Substitutions in a minibinder against an Arcobacteraceae helix-turn-helix protein

The target was a helix-turn-helix type 11 domain-containing protein from Arcobacteraceae, possibly a single domain of the full protein.

Target sequence: MILKNLNSKKIELTKIEDIYKYFIQDFTASDTAKEVNLSRQTINKYYKDFRNLLLSKTQNRFDITNTSQECIILYSYSFNKIDFYYIEHKNKYYYLDKEDIKNKELFNLIEDKIKEKLNNHKKANAVKILYNKNKNSYFILGYLNSSKNINDYISKRLKKFRGINKNNYKMYLEESFIRYNTNKAHLLNILF

The site consisted of a β-strand and the helical surface beside it, addressed by a 64-residue minibinder.

Starting binder sequence: DLEYYEYEIDDGNYKKHSFEIKDPDGKIIIFAAIVTPADGTIDKEDIKKARKIFKKAYRKYKRR

Predicted complex (target, then binder):
Amino acid sequence: MILKNLNSKKIELTKIEDIYKYFIQDFTASDTAKEVNLSRQTINKYYKDFRNLLLSKTQNRFDITNTSQECIILYSYSFNKIDFYYIEHKNKYYYLDKEDIKNKELFNLIEDKIKEKLNNHKKANAVKILYNKNKNSYFILGYLNSSKNINDYISKRLKKFRGINKNNYKMYLEESFIRYNTNKAHLLNILF
Amino acid sequence: DLEYYEYEIDDGNYKKHSFEIKDPDGKIIIFAAIVTPADGTIDKEDIKKARKIFKKAYRKYKRR
Repeated sequence: MILKNLNSKKIELTKIEDIYKYFIQDFTASDTAKEVNLSRQTINKYYKDFRNLLLSKTQNRFDITNTSQECIILYSYSFNKIDFYYIEHKNKYYYLDKEDIKNKELFNLIEDKIKEKLNNHKKANAVKILYNKNKNSYFILGYLNSSKNINDYISKRLKKFRGINKNNYKMYLEESFIRYNTNKAHLLNILF
Repeated sequence: DLEYYEYEIDDGNYKKHSFEIKDPDGKIIIFAAIVTPADGTIDKEDIKKARKIFKKAYRKYKRR
């Protein structure tokens, strides 16, 4: 359905569908190119389009400064000298883009505490956040935490990509969290 | 030796009641805080609840 709109009329629709199935299985562009007998460059072009569509269809925005008495856990992690935050909410994981936070002053207070002294490269730094709507107040609790399976997944997956840098890493992180949160059958149905 | 710190700050933008455990090097091992807007109030009951939670979290950390 959506895949039909990506057809440049140079490639059969059934091949585009096969490329998408390999993309969902998280095949590298090189491996997929071998399987469908197309160039790696062609596969990368489709993969870029698939990635953009996937991100647009699975909006995973979460403002940790807005609204719930539910526990939110903020994590600090680093990959390849790129530092980033992600959150855990209801056993799912989301990339935290600081540009999406409405209460930046409150976040800066939390971030200052994380950066000040919770520096342990072998463990993820975690901050639990509880918002009390009735008092418009936050309780935060920061502690050293053991490594999480999500950190291992992110590190292992991102090693497949060359050229991830401070200018482009966000898309790859968001995709990785979507893949971790969502089973492959559901992912397949989003664009297929 | 680990050292316990509890303090309050009102910087005009936010009010904070903070709890910290530090190691001898000054590194924070565990921390907690109640944070509210400048026009908010951190009442004594909230502080008591937070202190209890913080000390429980510290005891759990020590047992690991």

At the start, the binder's third strand paired with the target strand through backbone hydrogen bonds from Phe31, Ala33 and Val35 to target Gly142, Ile140 and Tyr138, respectively. The binder's helix covered target Phe139 and Leu141. All structures and binding effects described here were predicted by computation rather than measured. Each variant was made from the reference, the best design up to that point, and compared with it. Substitutions always refer to the binder.

1. Ile30Leu with Ile34Arg was predicted to impair binding severely. In the third strand, Ile30 had rested against target Leu141 and Tyr143, while Ile34 had only grazed target Tyr138 and Phe139. The variant could not be placed reliably on the target. Altered branching at position 30 or a long, charged side chain at 34 may have disturbed the strand.

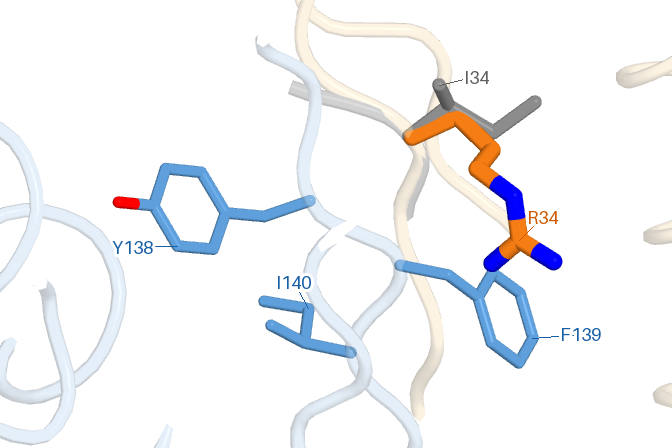
Ile34Arg overlaid on the reference pose, with the old side chain gray, the new one orange, and target Tyr138, Phe139 and Ile140 blue. Each close-up shows one of several predicted models, with close polar atoms joined by dashes; a bond that most other predictions lack is treated as absent in the text.

2. With Tyr7Asp and Lys27Phe, predicted binding was greatly reduced. Neither Tyr7 in the first strand nor Lys27 in a loop had touched the target consistently, so contacts did not explain the lack of a dependable complex. Exchanging an aromatic strand residue for aspartate might have weakened the binder's own fold.

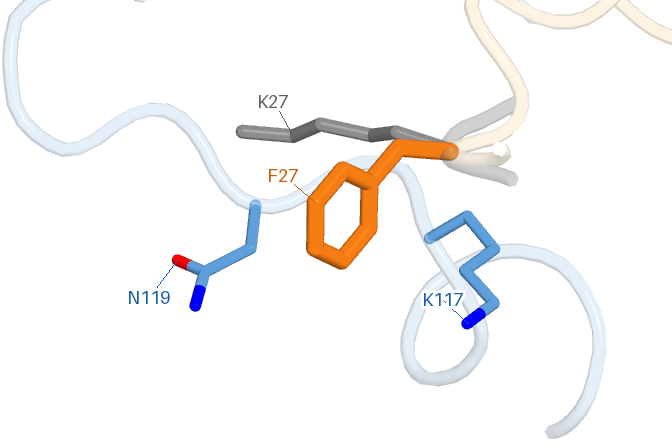
Lys27Phe overlaid on the reference pose, with target Lys117 and Asn119.

3. Phe31Tyr and Arg64Ala together reduced predicted binding. Tyr31 kept the backbone bond to target Gly142, but leaned on target Lys117 where phenylalanine had packed against Leu118 and Gly142. The added hydroxyl may have prevented the ring from sitting as before. Terminal position 64 had no lasting contact in either form, which pointed to position 31 without isolating it.

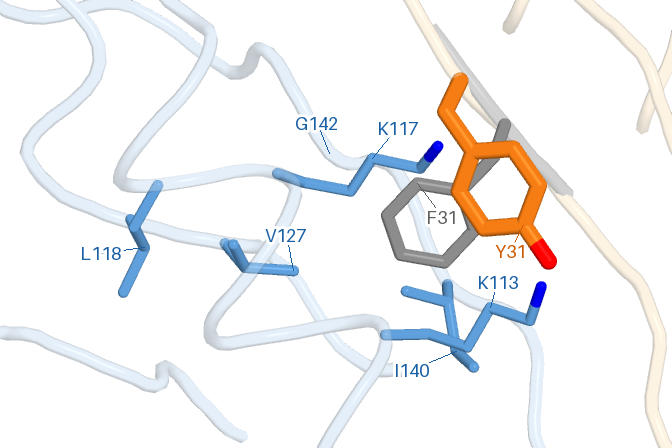
Phe31Tyr among target residues including Lys117, Leu118 and Gly142.

4. The pair Glu20Arg and Ala50Val was predicted to impair binding sharply, and no reliable complex emerged. Ala50 in the helix had lain against target Phe139, where a branched valine may have been too bulky. Glu20 in the second strand had no stable target contact, although reversing its charge could have been unfavorable at this lysine-rich site.

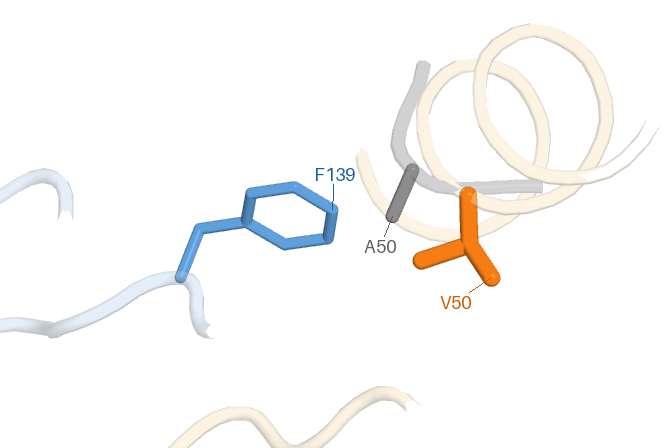
Ala50Val overlaid on the reference pose beside target Phe139.

5. Ala33Asp with Ala57Thr was predicted to improve binding. Asp33 retained the backbone bond to target Ile140, packed against that residue and formed a salt bridge with target Lys117. In the helix, Thr57 kept alanine's contact with target Leu141 and also reached Tyr143. Elsewhere, binder Ser18 gained a hydrogen bond to target Lys117, and binder Ala32 lost contact with target Leu141. Charge pairing and broader packing could both have contributed. Both substitutions were carried forward in the new reference.

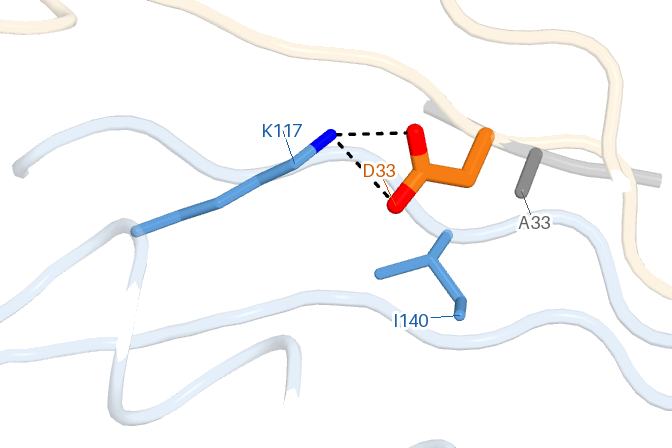
Ala33Asp with target Lys117 and Ile140.

6. When Ile30Ala was combined with Val35Ile, predicted binding was reduced. Ala30 still touched target Tyr143, though alanine offers less nonpolar surface. Ile35 kept its backbone bond but packed against target Lys113 instead of Ile110. Hydrogen bonds appeared from binder Tyr14 to target Lys113 and from binder Ile29 to target Leu144, while binder Phe31 and Ile53 lost contact with target Leu118 and Phe139, respectively. The lost hydrophobic packing may have outweighed the new bonds.

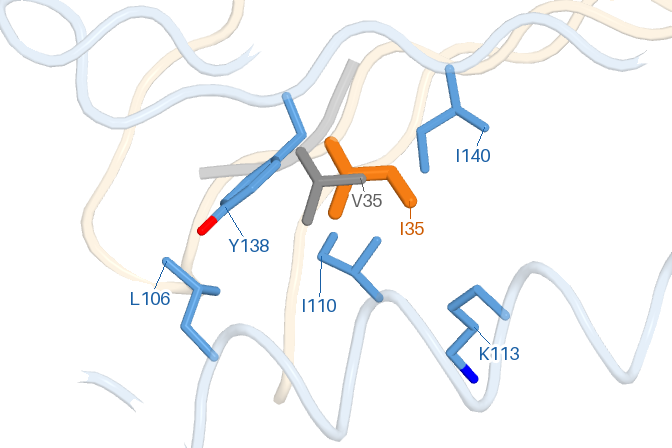
Val35Ile with target residues including Ile110, Lys113 and Tyr138.

7. Asp33Pro and Val35Ile caused a large drop in predicted binding, leaving no credible bound arrangement. Both positions had hydrogen-bonded to the target strand. Proline lacks the amide hydrogen used in strand pairing and cannot replace the salt bridge to target Lys117, making it the likelier cause.

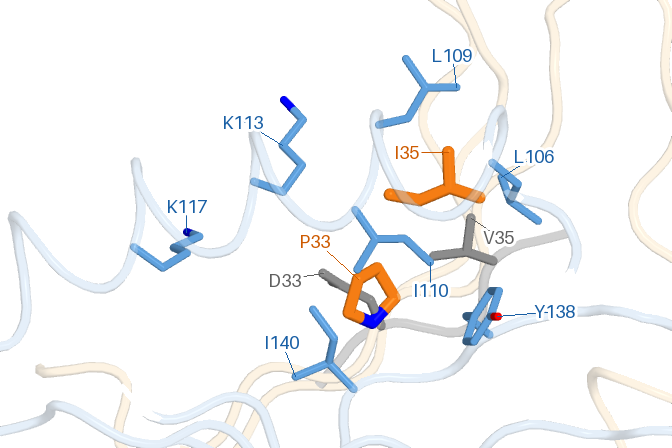
Asp33Pro and Val35Ile with target residues including Ile110, Lys117, Tyr138 and Ile140.

8. Ile29Val with Val35Ile left predicted binding essentially unchanged. Ile29 in the third strand had only brushed target His121 and Tyr143, whereas Val29 made a backbone hydrogen bond to His121. Ile35 preserved valine's contacts and added target Ile140, and binder Tyr14 engaged target Lys113. These conservative exchanges seemed tolerated, but the extra contacts brought no clear benefit, and the reference was kept.

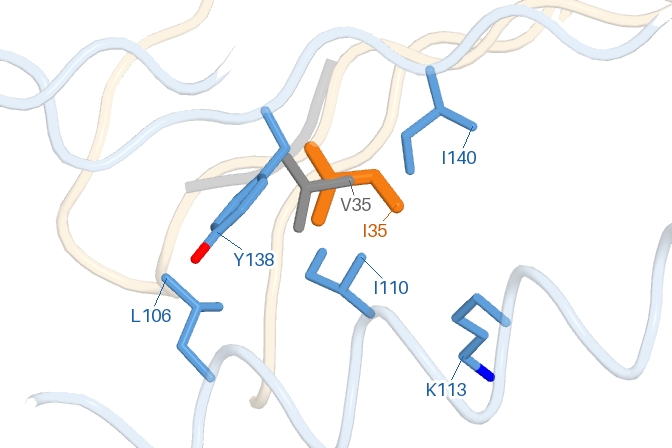
Val35Ile with target Leu106, Ile110, Lys113, Tyr138 and Ile140.

9. For Ile28Ser with Val35Glu, predicted binding was much reduced, and the binder's placement became uncertain. Loop residue Ile28 had packed against target Lys117 and bonded through its backbone to His121, while Val35 had touched target Ile110. Serine offers little nonpolar surface, and glutamate would bring a charge to a hydrophobic patch, so either could have been costly.

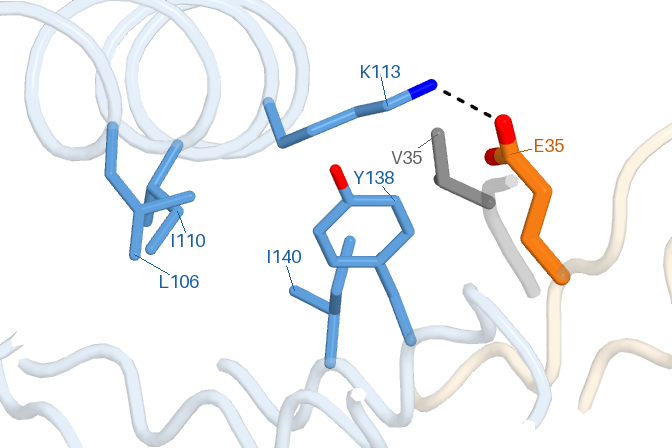
Val35Glu with target residues including Leu106, Ile110 and Ile140.

10. Ser18Val and Ile28Leu were predicted to impair binding strongly, with no trustworthy model of the complex. Valine in the second strand could not reproduce the serine hydroxyl's hydrogen bond to target Lys117. Leucine remained hydrophobic, but its different branching may have fitted that same lysine less well than Ile28 had.

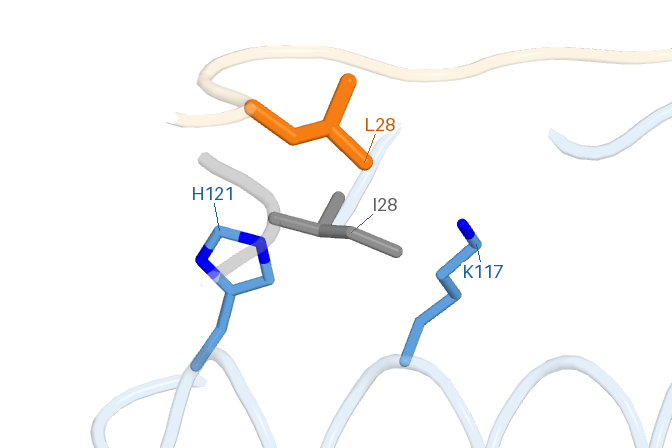
Ile28Leu with target Lys117 and His121.

11. Tyr14Asn with Ile28Leu lowered predicted binding steeply and gave no reliable pose. Loop residue Tyr14 had covered target Leu109, a contact that the smaller, polar asparagine would probably make poorly. Packing between position 28 and target Lys117 may again have suffered, although Ile28Leu was never tested alone.

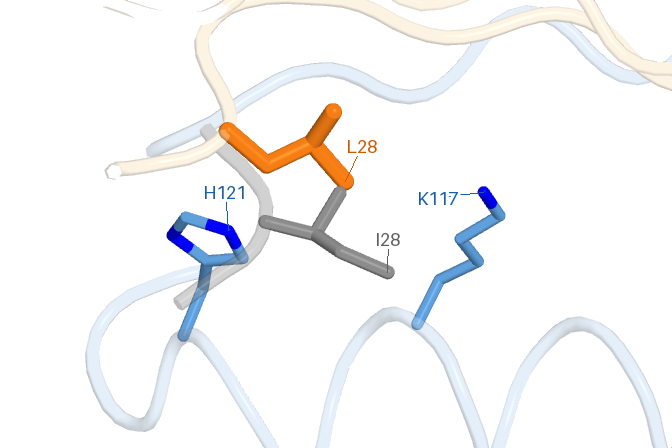
Target Lys117 and His121 beside the Ile28Leu substitution.

12. After Ile28Gln and Asp33Thr, predicted binding was far weaker, and the bound geometry was unresolved. Both original residues had engaged target Lys117, one by packing and the other by a salt bridge. A polar glutamine and an uncharged threonine plausibly undermined both interactions at once.

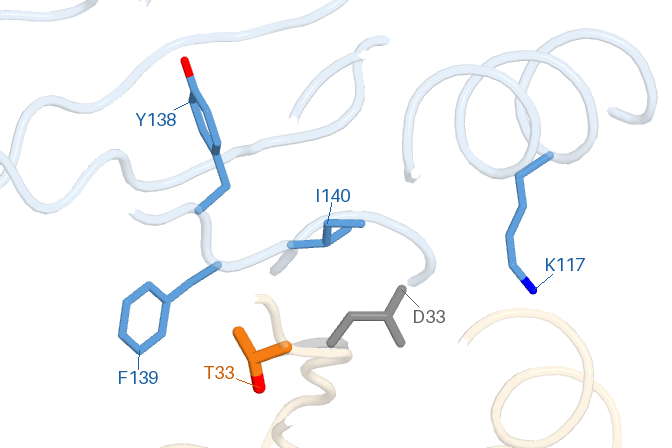
Asp33Thr with target Lys117, Tyr138, Phe139 and Ile140.

13. Ala32Met with Asp43Gln was predicted to impair binding heavily, and no convincing complex formed. Ala32 in the pairing strand had sat against target Phe139, where methionine may have lacked room. Loop residue Asp43 had made a salt bridge with target Lys135, which neutral glutamine could not preserve.

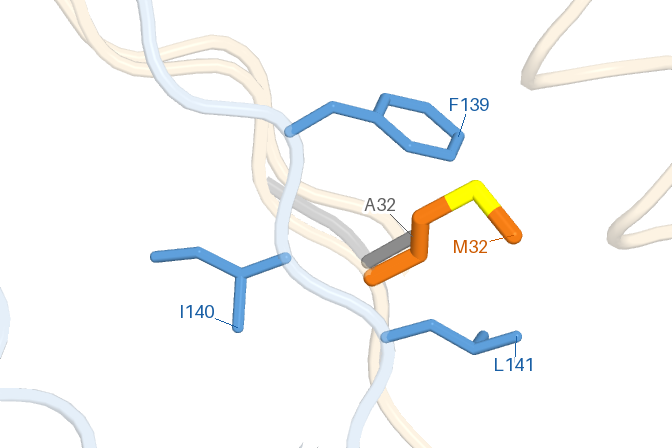
Ala32Met with target Phe139, Ile140 and Leu141.

14. With Val35Ile and Lys55Glu, predicted binding was improved. Ile35 maintained the packing against target Ile110 and the backbone bond to Tyr138, while binder Ile29 gained a backbone bond to target Leu144, extending the strand pairing. Helix position 55 made no persistent target contact before or after. Because Val35Ile had brought no gain in its earlier pairings, Glu55 may have helped, perhaps through overall charge or helix stability, but the contacts did not settle this. The variant became the reference, with both substitutions retained.

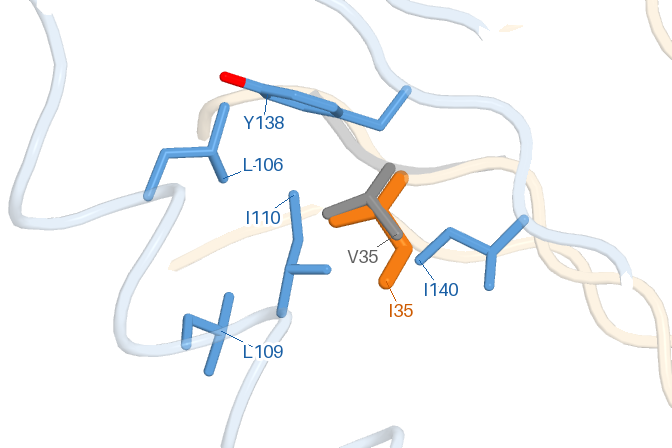
Val35Ile with target Leu106, Leu109, Ile110, Tyr138 and Ile140.

15. The helix substitutions Phe54Leu and Thr57Glu reduced predicted binding. Glu57 touched target Leu141 but no longer Tyr143, and position 54 stayed out of steady contact. Binder Ile28 and Ile29 lost their backbone bonds to target His121 and Leu144, and binder Pro37 left target Leu106. New packing against target Val127 and Lys135 apparently did not compensate. Glutamate may have suited the largely nonpolar patch poorly, or the smaller Leu54 may have shifted the helix.

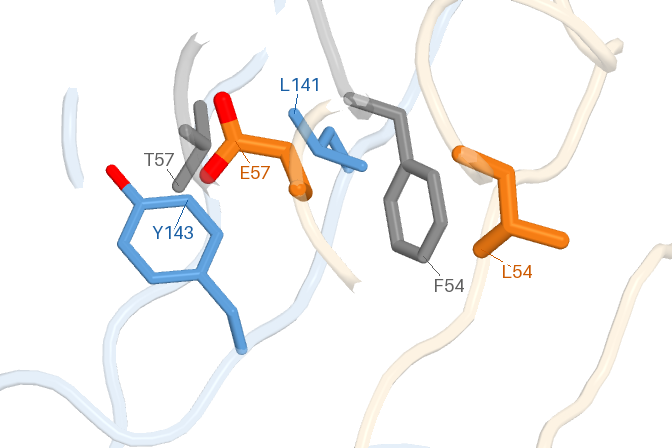
Thr57Glu and Phe54Leu with target Leu141 and Tyr143.

16. Glu20Pro together with Asp33Glu was predicted to impair binding greatly, without a dependable pose. In this reference, both Glu20 and Asp33 formed salt bridges with target Lys117. Proline removed one charge and probably distorted the second strand, while the longer glutamate may have misplaced the other.

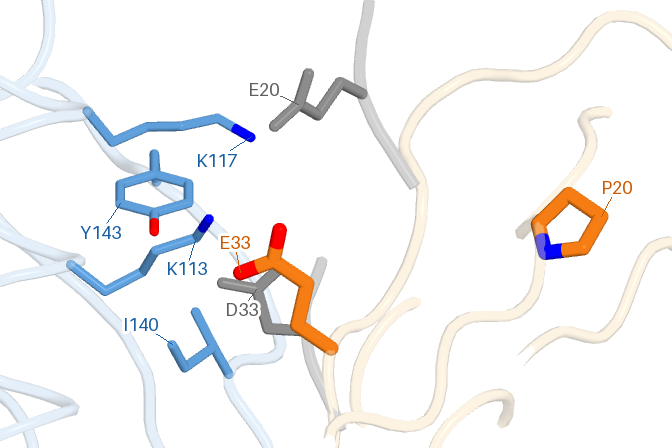
Asp33Glu and Glu20Pro with target Lys113, Lys117, Ile140 and Tyr143.

17. For Lys27Arg with Phe31Asp, predicted binding was about the same. Position 27 lost only a marginal contact with target Asn120. Asp31 gave up the ring's packing against target Lys117, Leu118, Ile140 and Gly142, but kept the backbone bond and added a salt bridge to Lys117 and a hydrogen bond to His121. Binder Ser18 and Glu20 released target Lys117, and binder Lys16 lay near the like charge of target Lys113 instead of Lys117. Binder Phe19 and Ala32 gained packing against target Phe139 and Leu141, respectively. Gains and losses seemed to cancel, and the reference was retained.

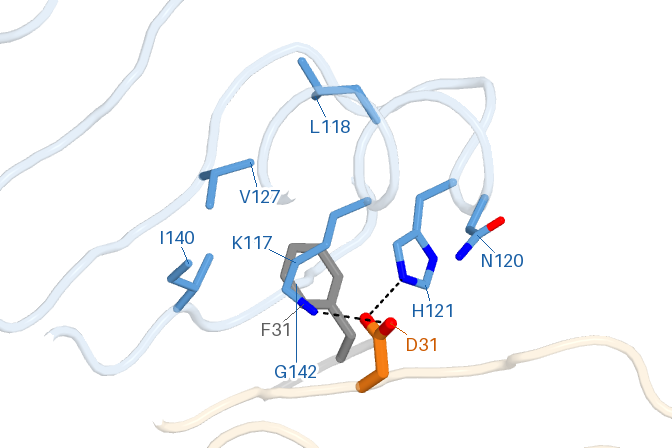
Phe31Asp among target residues including Lys117, Leu118, His121 and Gly142.

The best design overall was variant 14, carrying Ala33Asp, Val35Ile, Lys55Glu and Ala57Thr. It was predicted to bind better than the starting design, and its interface was modelled with confidence.

Final binder sequence: DLEYYEYEIDDGNYKKHSFEIKDPDGKIIIFADIITPADGTIDKEDIKKARKIFEKTYRKYKRR

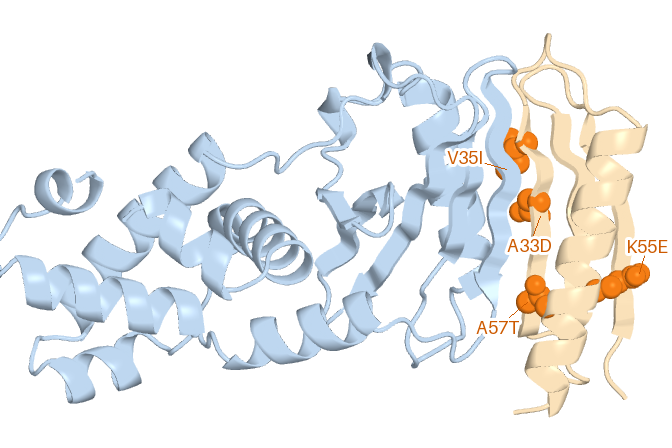
The final complex, with the target pale blue, the binder pale orange and the side chains that differ from the start as orange spheres.

The predictions favored a binder strand whose positions 29, 31, 33 and 35 paired with the backbone of target Leu144, Gly142, Ile140 and Tyr138. Around target Lys117, they favored aspartate at 33, supported by Ser18, Glu20 and the nonpolar Ile28, while binder Asp43 and Asp46 paired with target Lys135. Position 35 suited valine or isoleucine against target Ile110, small alanines at 32 and 50 accommodated target Phe139, and Ile30 and Thr57 covered target Tyr143. Position 31 accepted either phenylalanine packing or aspartate's polar contacts, whereas the tyrosine variant fared worse.

The predictions disfavored variants with proline in a strand, larger residues facing target Phe139, glutamate at 35 or 57, or replacements of Ile28 or Ile30. Since every substitution came with a partner, these preferences for individual positions remained inferences.